# Fitting a nanobody to a helical surface of mixed chemistry

A surface that mixes exposed hydrophobic groups with charged ones poses two problems at once. A binder must cover the greasy side chains, yet any charge it strips of water needs a new partner. The helical site considered here, on a Type III R-M EcoP15I C-terminal domain-containing protein from Bacteroidota, was such a surface. All structures and changes in binding described below were computed, not measured.

Target sequence, possibly one domain of the protein: MFTNNDTLSLFGKDTVLETWLVKDGYGFGAKVVEIKLKDYTAYSCGKHLYFIEAGINENDMVALLDKYQQEPSFSPENIVVFGYSFNFSQTEMLRKNLFVLRDSKSLKANFDIRY

Starting nanobody: QVQLQESGGGLVQPGGSLRLSCAASGDLSGVNAVGWYRQAPGHQRELVAVKSSSGNTEYTESVKGRFTISRDNARKMVYLQMNSLKPEDTAVYYCNALALYRRSGTLYLYDYWGQGTQVTVSS

The predicted pose of the binder on its target:
């Protein structure tokens, strides 16, 4: 059986990201911005924010919430997570935090786990 | 600190109803969302319902139209009304509260859980 490390080493982060950019309608050549959290990097394109690599921690999740609260121009509406890189605690913490953000900021952030 | 204690679980027939209660105590001023999760034997814990402090709600698809989360702030209670119960609703149900605090410019996040109450749906 494949582990999350095996999946990324076979295809790489760039392959997953490009696949999702096409799936989400941005296409090849779309401009992607790296979003540096405390100890983790996510990838932004248009209204999507992609979490692909393993290793997100609680400080990164707090940093994400803080970025939404402090930066009016930062308003991703679709949070996409590579399910092989996240465990239950990580996904549920992120989901709950985004629900609270939606409520306080009137954001319509959707949460999508992809494999 | 927040403490949560569930009650109201039990054995019920398919098609029946049950109301779970969650008593909250401690400093509730920072609580931004309350919710119910459930865990069946051999399965991961899953979200059932969540309610924000402003009153917005979300439900997992399998319980929409059957379950209702509500909150009584005066009594410091969170409820889950479960109607049209099915055997697949059998699980331990956990009350949850999410609190966010900003102190001296720093954002703090706390996730509080009860100990759970068993719901069993069988003939």
């Amino acid at each position: 059986m494949f582990t999350n490390n095996d999946t990324l080493s076979l295809f790489g982060k760039d392959t997953v990201l490009e696949t999702w950019l096409v799936k989400d309608g941005y296409g090849f050549g779309a401009k992607v911005v790296e979003i540096k959290l405390k100890d983790y990097t996510a990838y932004s394109c248009g209204k999507h924010l992609y979490f692909i690599e393993a290793g997100i921690n609680e400080n990164d999740m707090v940093a994400l919430l803080d970025k939404y609260q402090q930066e009016p121009s930062f308003s991703p509406e679709n949070i996409v997570v590579f399910g092989y890189s996240f465990n239950f605690s990580q996904t549920e913490m992120l989901r709950k935090n985004l629900f609270v953000l939606r409520d306080s900021k009137s954001l319509k952030a959707n949460f999508d786990i992809r494999y | 600190q927040v403490q949560l204690q569930e009650s109201g679980g039990g054995l019920v027939q398919p098609g029946g109803s049950l109301r779970l209660s969650c008593a909250a105590s401690g400093d509730l001023s920072g609580v931004n969302a309350v919710g119910w999760y459930r865990q069946a034997p051999g399965h991961q814990r899953e979200l059932v319902a969540v309610k924000s402090s402003s009153g917005n709600t979300e439900y997992t698809e399998s319980v929409k139209g059957r379950f209702t989360i509500s909150r009584d702030n005066a009594r410091k209670m969170v409820y889950l009304q479960m109607n049209s119960l099915k055997p697949e609703d059998t699980a331990v149900y956990y009350c949850n509260a999410l609190a966010l605090y900003r102190r001296s410019g720093t954002l703090y996040l706390y996730d509080y859980w009860g100990q759970g109450t068993q719901v069993t749906v069988s003939s």

Residues were numbered sequentially along each chain, not by an antibody scheme.

In the starting model, the binder's CDR1 and CDR2 loops gathered around target F99, V100, R102 and D103, and its framework covered target F88 and E92. CDR3 reached from target M93 and K96 across to target V62, L65, D66 and Q69. Each variant was made from the best design so far, called the baseline, and compared with it.

## 1. S52→R/L98→V/R102→S

In the prediction, S52→R/L98→V/R102→S seemed to hurt binding severely. Binder S52 in CDR2 had lain against target F99 and hydrogen-bonded to target D103. In CDR3, L98 had rested on target K96, while binder R102 had formed a salt bridge with target D66 and a hydrogen bond with target Q69. The variant could not be placed reliably on the target, so its contacts were unknown and no single replacement could be blamed. It was discarded.

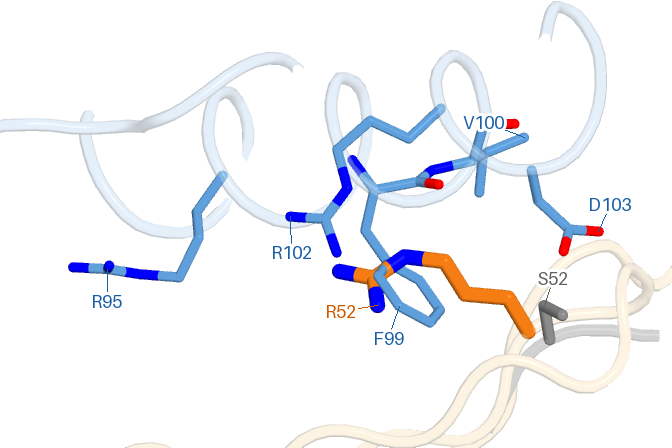
S52→R is overlaid on the earlier pose, with the old side chain gray, the new one orange, and target R95, F99, V100, R102 and D103 blue. Throughout, dashed lines are the polar contacts of just the one model drawn; some don't hold up in repeat predictions, and the text doesn't count them.

## 2. S52→T/R102→G/D111→Q

The S52→T/R102→G/D111→Q variant was predicted to lose much of its affinity. Threonine kept the hydroxyl at binder position 52 but added a methyl group, and glycine removed the side chain that had paired with target D66. Glutamine neutralized CDR3 residue D111, which had touched target M93 and formed a salt bridge with target K96. Losing two charge pairs was a plausible cause, although no dependable pose emerged to show it. The baseline stood.

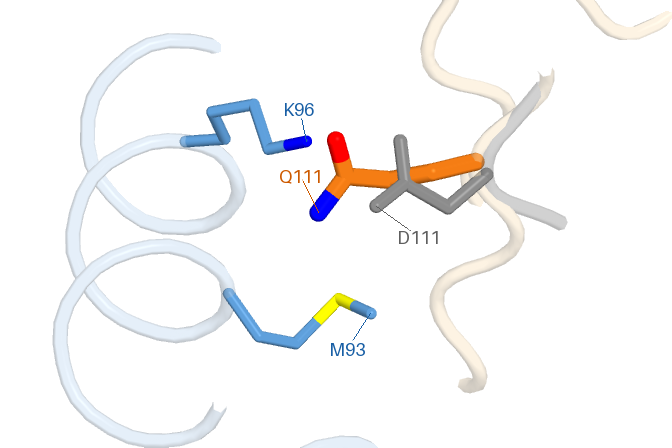
D111→Q is overlaid on the earlier pose beside target M93 and K96.

## 3. V50→R/D111→S

According to the model, V50→R/D111→S likely diminished binding. Binder V50 in CDR2 had offered a small hydrocarbon surface to the ring of target F99, a role for which a long, charged arginine seemed poorly suited. Serine, meanwhile, could not supply the charge that had faced target K96. Either might have mattered, since the new arrangement was uncertain, and neither was kept.

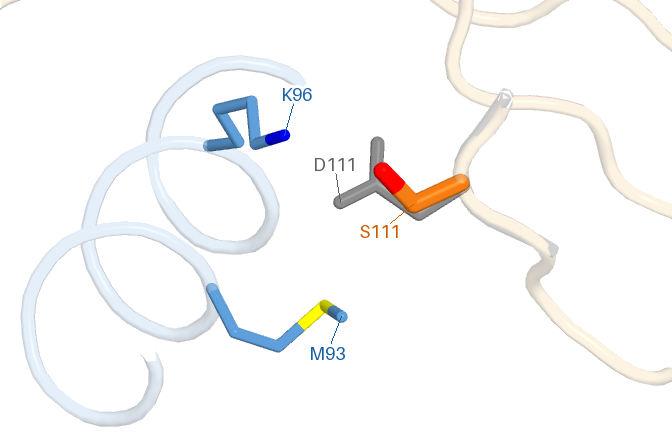
D111→S is superimposed on the earlier pose near target M93 and K96.

## 4. S104→A/T106→K

Consider S104→A/T106→K, which tended to leave predicted binding alone. Neither CDR3 position made a lasting contact with the target before or after replacement. That probably explained why removing two hydroxyls and adding a charge counted for so little. The starting design remained the baseline.

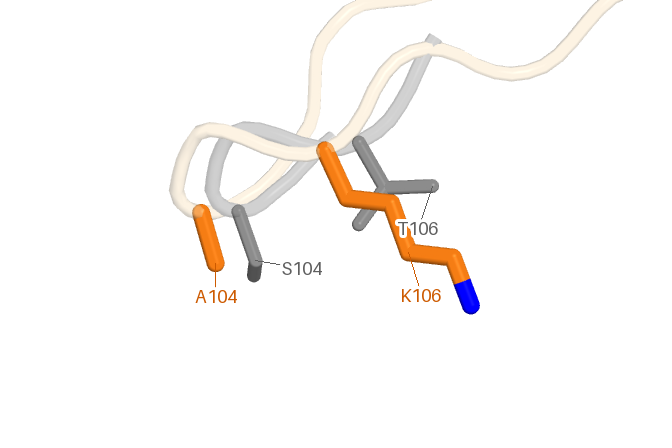
S104→A and T106→K are shown with no target residue near enough to draw.

## 5. L109→I

L109→I seemed to help binding in the model. Leucine at this CDR3 position had leaned on target M93, whereas isoleucine met target V62, L65 and N97. The two side chains have the same size and similar hydrophobicity, but isoleucine branches closer to the backbone. The gain therefore probably came from shape, which directed the hydrocarbon toward a different part of the surface. This variant became the baseline.

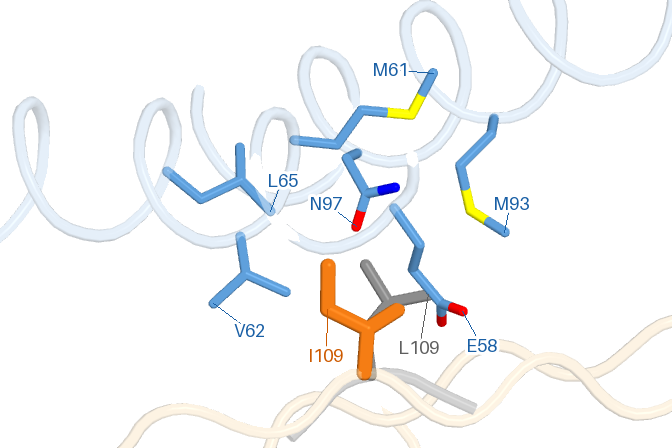
L109→I is shown among target E58, M61, V62, L65, M93 and N97.

## 6. S52→H/D111→A

The S52→H/D111→A variant was expected to bind far more weakly than the baseline. Histidine put a ring where the small binder serine had fitted against target F99 and D103, and alanine removed the carboxylate paired with target K96. Crowding and a lost salt bridge were both reasonable suspects, but without a trustworthy pose they remained inferences. The pair was dropped.

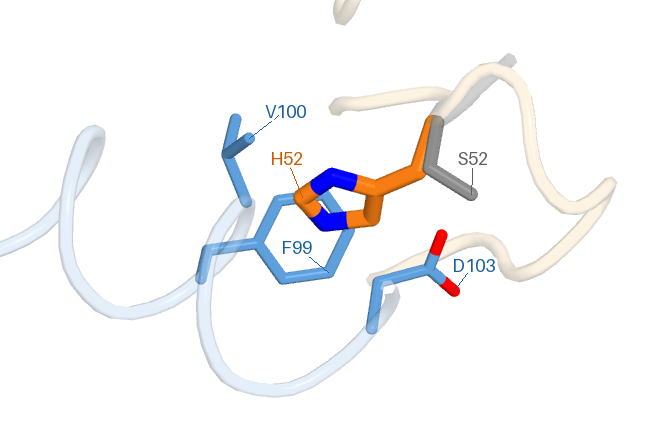
S52→H is overlaid on the earlier pose with target F99, V100 and D103.

## 7. D111→L

By the model's account, D111→L likely diminished binding greatly. Leucine resembles aspartate in its branching but has no charge, so it could not preserve the salt bridge to target K96. The complex no longer settled into a reliable arrangement, and the variant was rejected. Because this replacement came alone, it tied the loss to binder position 111 and suggested that hydrophobic bulk was no substitute for the carboxylate.

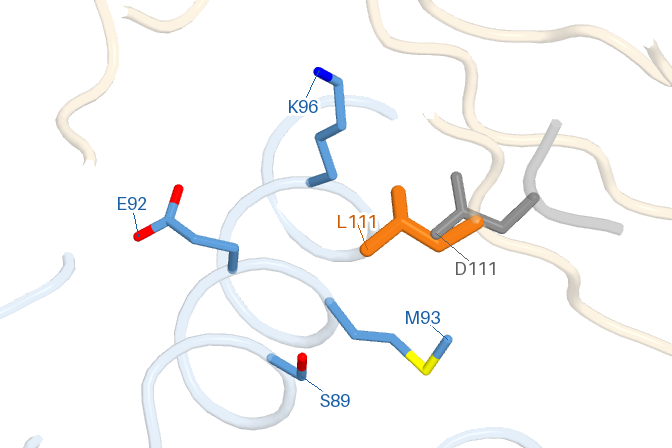
D111→L is shown with target S89, E92, M93 and K96.

## 8. N32→L/R102→N

Next came N32→L/R102→N, which sharply worsened predicted binding. Binder N32 in CDR1 had touched target V100, ordinarily an agreeable neighbor for leucine. Asparagine at binder position 102, however, had neither the reach nor the charge of the arginine that had engaged target D66 and Q69. No credible pose was obtained, and the two effects could not be separated. The baseline was unchanged.

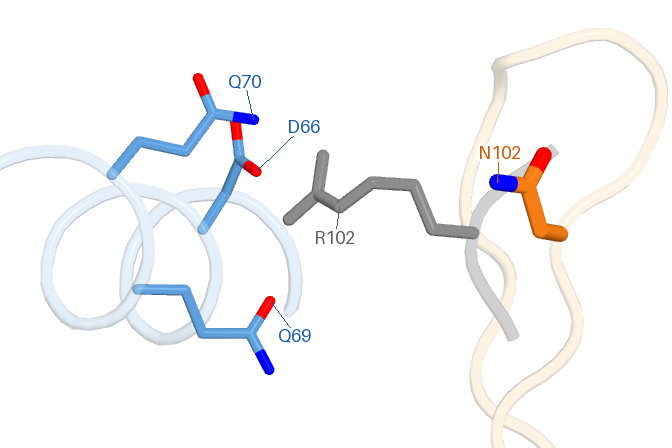
R102→N is superimposed on the earlier pose near target D66, Q69 and Q70.

## 9. S53→R/N56→L/L98→F

In the computation, S53→R/N56→L/L98→F seemed to help binding. In CDR2, L56 gave up the asparagine's hydrogen bond to target D103 but spread across target F99, R102 and D103. In CDR3, F98 stayed on target K96 and met target V100 in place of N97. Binder R53 only grazed target D103, where serine had made no lasting contact.

Elsewhere, binder L47 reached target R95 and binder L100 reached target N97. Binder Y37 and N96 lost their contacts with target K96, and binder R102 lost its hydrogen bond to target Q69. Better nonpolar coverage may have outweighed these losses, although no one replacement could be credited. All three joined I109 in the baseline.

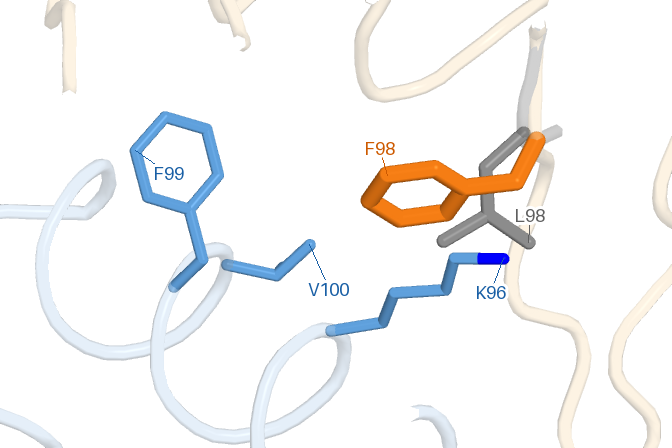
L98→F is shown with target K96, F99 and V100, the old binder overlaid on the new pose.

## 10. R53→F

The R53→F variant was predicted to keep about the affinity of the baseline. The binder arginine had merely brushed target D103, and phenylalanine found no steady partner. The positive charge at this position thus appeared to contribute little. With nothing gained, R53 stayed.

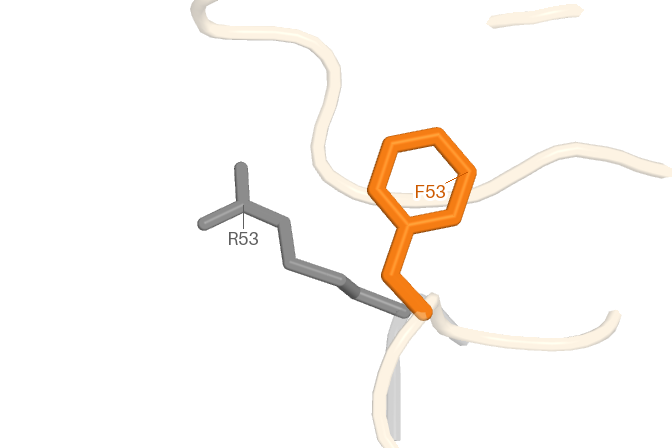
R53→F is shown with no target residue close enough to include.

## 11. K51→R/F98→W

From what the model said, K51→R/F98→W likely had little effect on binding. Binder position 51 in CDR2 lost a marginal contact with target F99. Tryptophan at binder position 98 retained target K96 and V100 and extended to F99. The site apparently had room for a larger ring, but the added contact brought no evident net benefit, and the pair was not adopted.

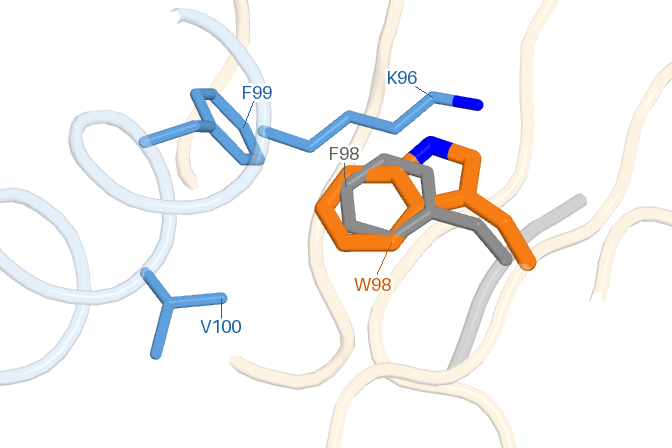
F98→W is shown beside target K96, F99 and V100.

## 12. A33→F/F98→Y

Consider A33→F/F98→Y, which left modelled binding much as it was. In CDR1, alanine had touched only target F99, whereas phenylalanine also reached target K96 and V100. Binder Y98 kept the ring contacts and added a hydrogen bond to target N97.

Binder Y37 and N96 regained target K96, and binder L100 shifted from target N97 to L65. Against this, binder L47 parted from target R95 and binder L56 from target D103. Gains and losses may have cancelled, and the baseline was retained.

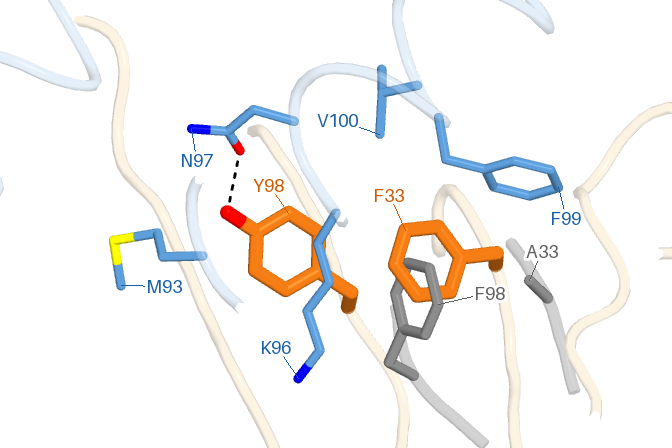
F98→Y and A33→F are shown with target M93, K96, N97, F99 and V100.

## 13. L56→Q/F98→Y/L100→R

L56→Q/F98→Y/L100→R seemed to hurt predicted binding badly. Binder Q56 kept target F99 but let go of target R102 and D103. In CDR3, arginine at position 100 lay against target L65 and V100, where leucine had met target K96, N97 and V100. Binder Y98 again hydrogen-bonded to target N97, and binder Y37 and N96 recovered target K96.

Since tyrosine had been tolerated in variant 12, suspicion fell on the two leucines made polar. In particular, a charge held against hydrophobic neighbors could lose water without compensation. None of the three was carried forward.

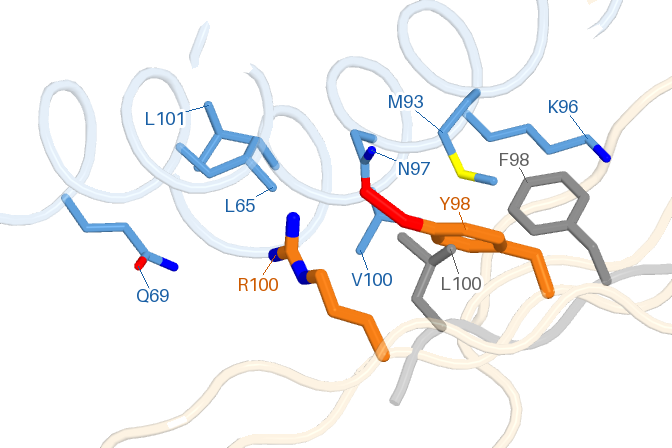
L100→R and F98→Y are shown with target L65, Q69, M93, K96, N97, V100 and L101.

## 14. V50→T/F98→N/D111→E

The V50→T/F98→N/D111→E variant was computed to lose a great deal of affinity. Binder T50 still met target F99, and binder E111 preserved the salt bridge to target K96, but binder N98 scarcely reached target K96 and V100. Elsewhere in the binder, R102 and I109 gained contacts while L47, L56 and L100 lost some.

Removal of the aromatic ring was the most visible defect. A hydroxyl beside target F99 or a longer acid at binder position 111 might also have been costly. The variant was set aside.

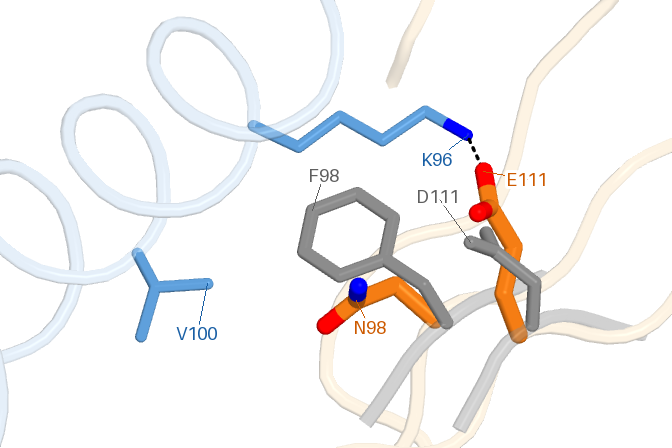
F98→N and D111→E are shown with target K96 and V100, the old binder overlaid on the new pose.

## 15. A33→L/L100→V

The model indicated that A33→L/L100→V likely enhanced binding. Binder L33 covered target K96 and V100 as well as F99. The smaller valine at binder position 100 kept target V100 and exchanged target K96 and N97 for L65.

Binder F98 now also reached target M93 and N97, and binder N96 recovered its hydrogen bond to target K96. Binder L47, L56 and I109 lost touch with target R95, D103 and M93, respectively. Enlarging one hydrophobic side chain while trimming another may have let the loops seat better, though their contributions were not separated. Both entered the baseline.

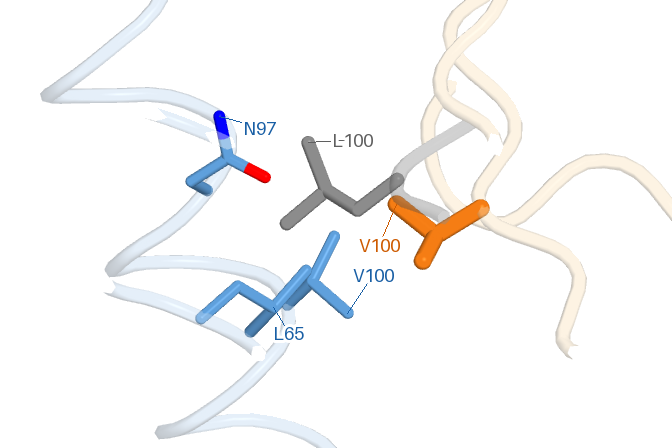
L100→V is shown with target L65, N97 and V100, the old binder overlaid on the new pose.

## 16. R53→V

Take R53→V, which tended to leave predicted binding unchanged. Valine, like arginine, made only a glancing contact with target D103. Together with variant 10, this suggested that binder position 53 accepted charged, aromatic and aliphatic side chains about equally. R53 was retained.

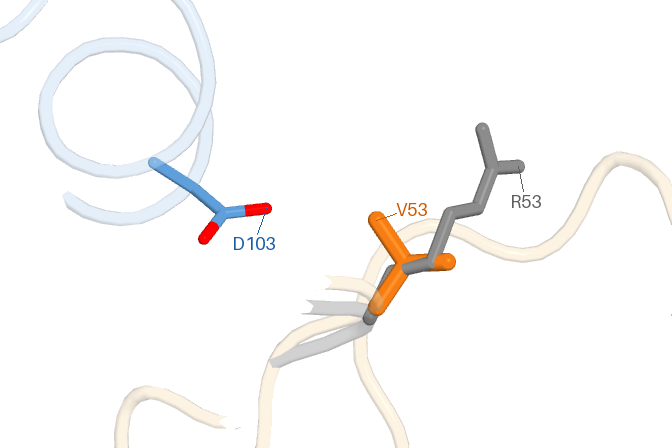
R53→V is shown beside target D103.

## 17. L33→F/S52→R/S54→R

In the prediction, L33→F/S52→R/S54→R seemed to hurt binding greatly. Binder R52 formed a salt bridge with target D103 but also came close to the like charge of target R102. Binder R54 lost the serine's hydrogen bond to target D103 and found no stable contact. Binder F33 retained only target F99, and binder F98 lost target N97, although binder Y37 regained target K96.

The new salt bridge apparently did not repay the repulsion, lost hydrogen bonds and reduced packing. Phenylalanine had been tolerated at binder position 33 in variant 12, which pointed tentatively to the arginines. The baseline stood.

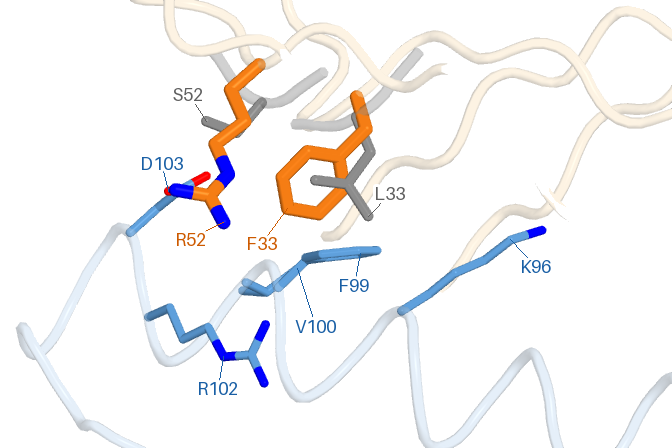
L33→F and S52→R are shown with target K96, F99, V100, R102 and D103.

## The resulting design

Variant 15 was the best design overall and was predicted to bind far better than the starting nanobody. It carried A33→L/S53→R/N56→L/L98→F/L100→V/L109→I.

Final sequence: QVQLQESGGGLVQPGGSLRLSCAASGDLSGVNLVGWYRQAPGHQRELVAVKSRSGLTEYTESVKGRFTISRDNARKMVYLQMNSLKPEDTAVYYCNAFAVYRRSGTLYIYDYWGQGTQVTVSS

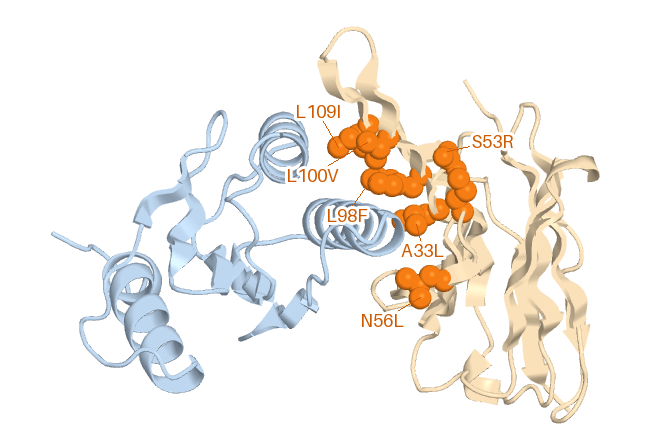
The whole final complex is shown with the target pale blue, the binder pale orange, and side chains that differ from the start as orange spheres.

## What the target asked of a binder

The predictions favored hydrophobic cover around target K96, F99 and V100. The binder supplied it with aliphatic side chains at positions 33, 50, 56 and 100 and an aromatic ring at 98. Binder L107 and I109 extended the cover over target M61, V62 and L65, and isoleucine at 109 was the only gain traced to a single replacement. Framework residues Y37, Q44, R45 and W113 surrounded target F88 but were never varied.

The favored designs also kept partners for the target's charges. The clearest case was binder D111 opposite target K96. The small hydroxyl side chains of binder S52 and S54 served target D103, binder R102 paired with target D66, and the untested binder E58 paired with target R102. Every variant that altered binder position 52, 54 or 102 fared much worse, though always with other replacements present.

Binder positions 51, 53, 104 and 106 appeared tolerant of the replacements tried. The predictions argued against removing the acid at binder position 111 and, less directly, against enlarging the serines beside target D103, removing the binder's arginine at 102, or putting polar or charged groups at binder positions 50, 56, 98 and 100.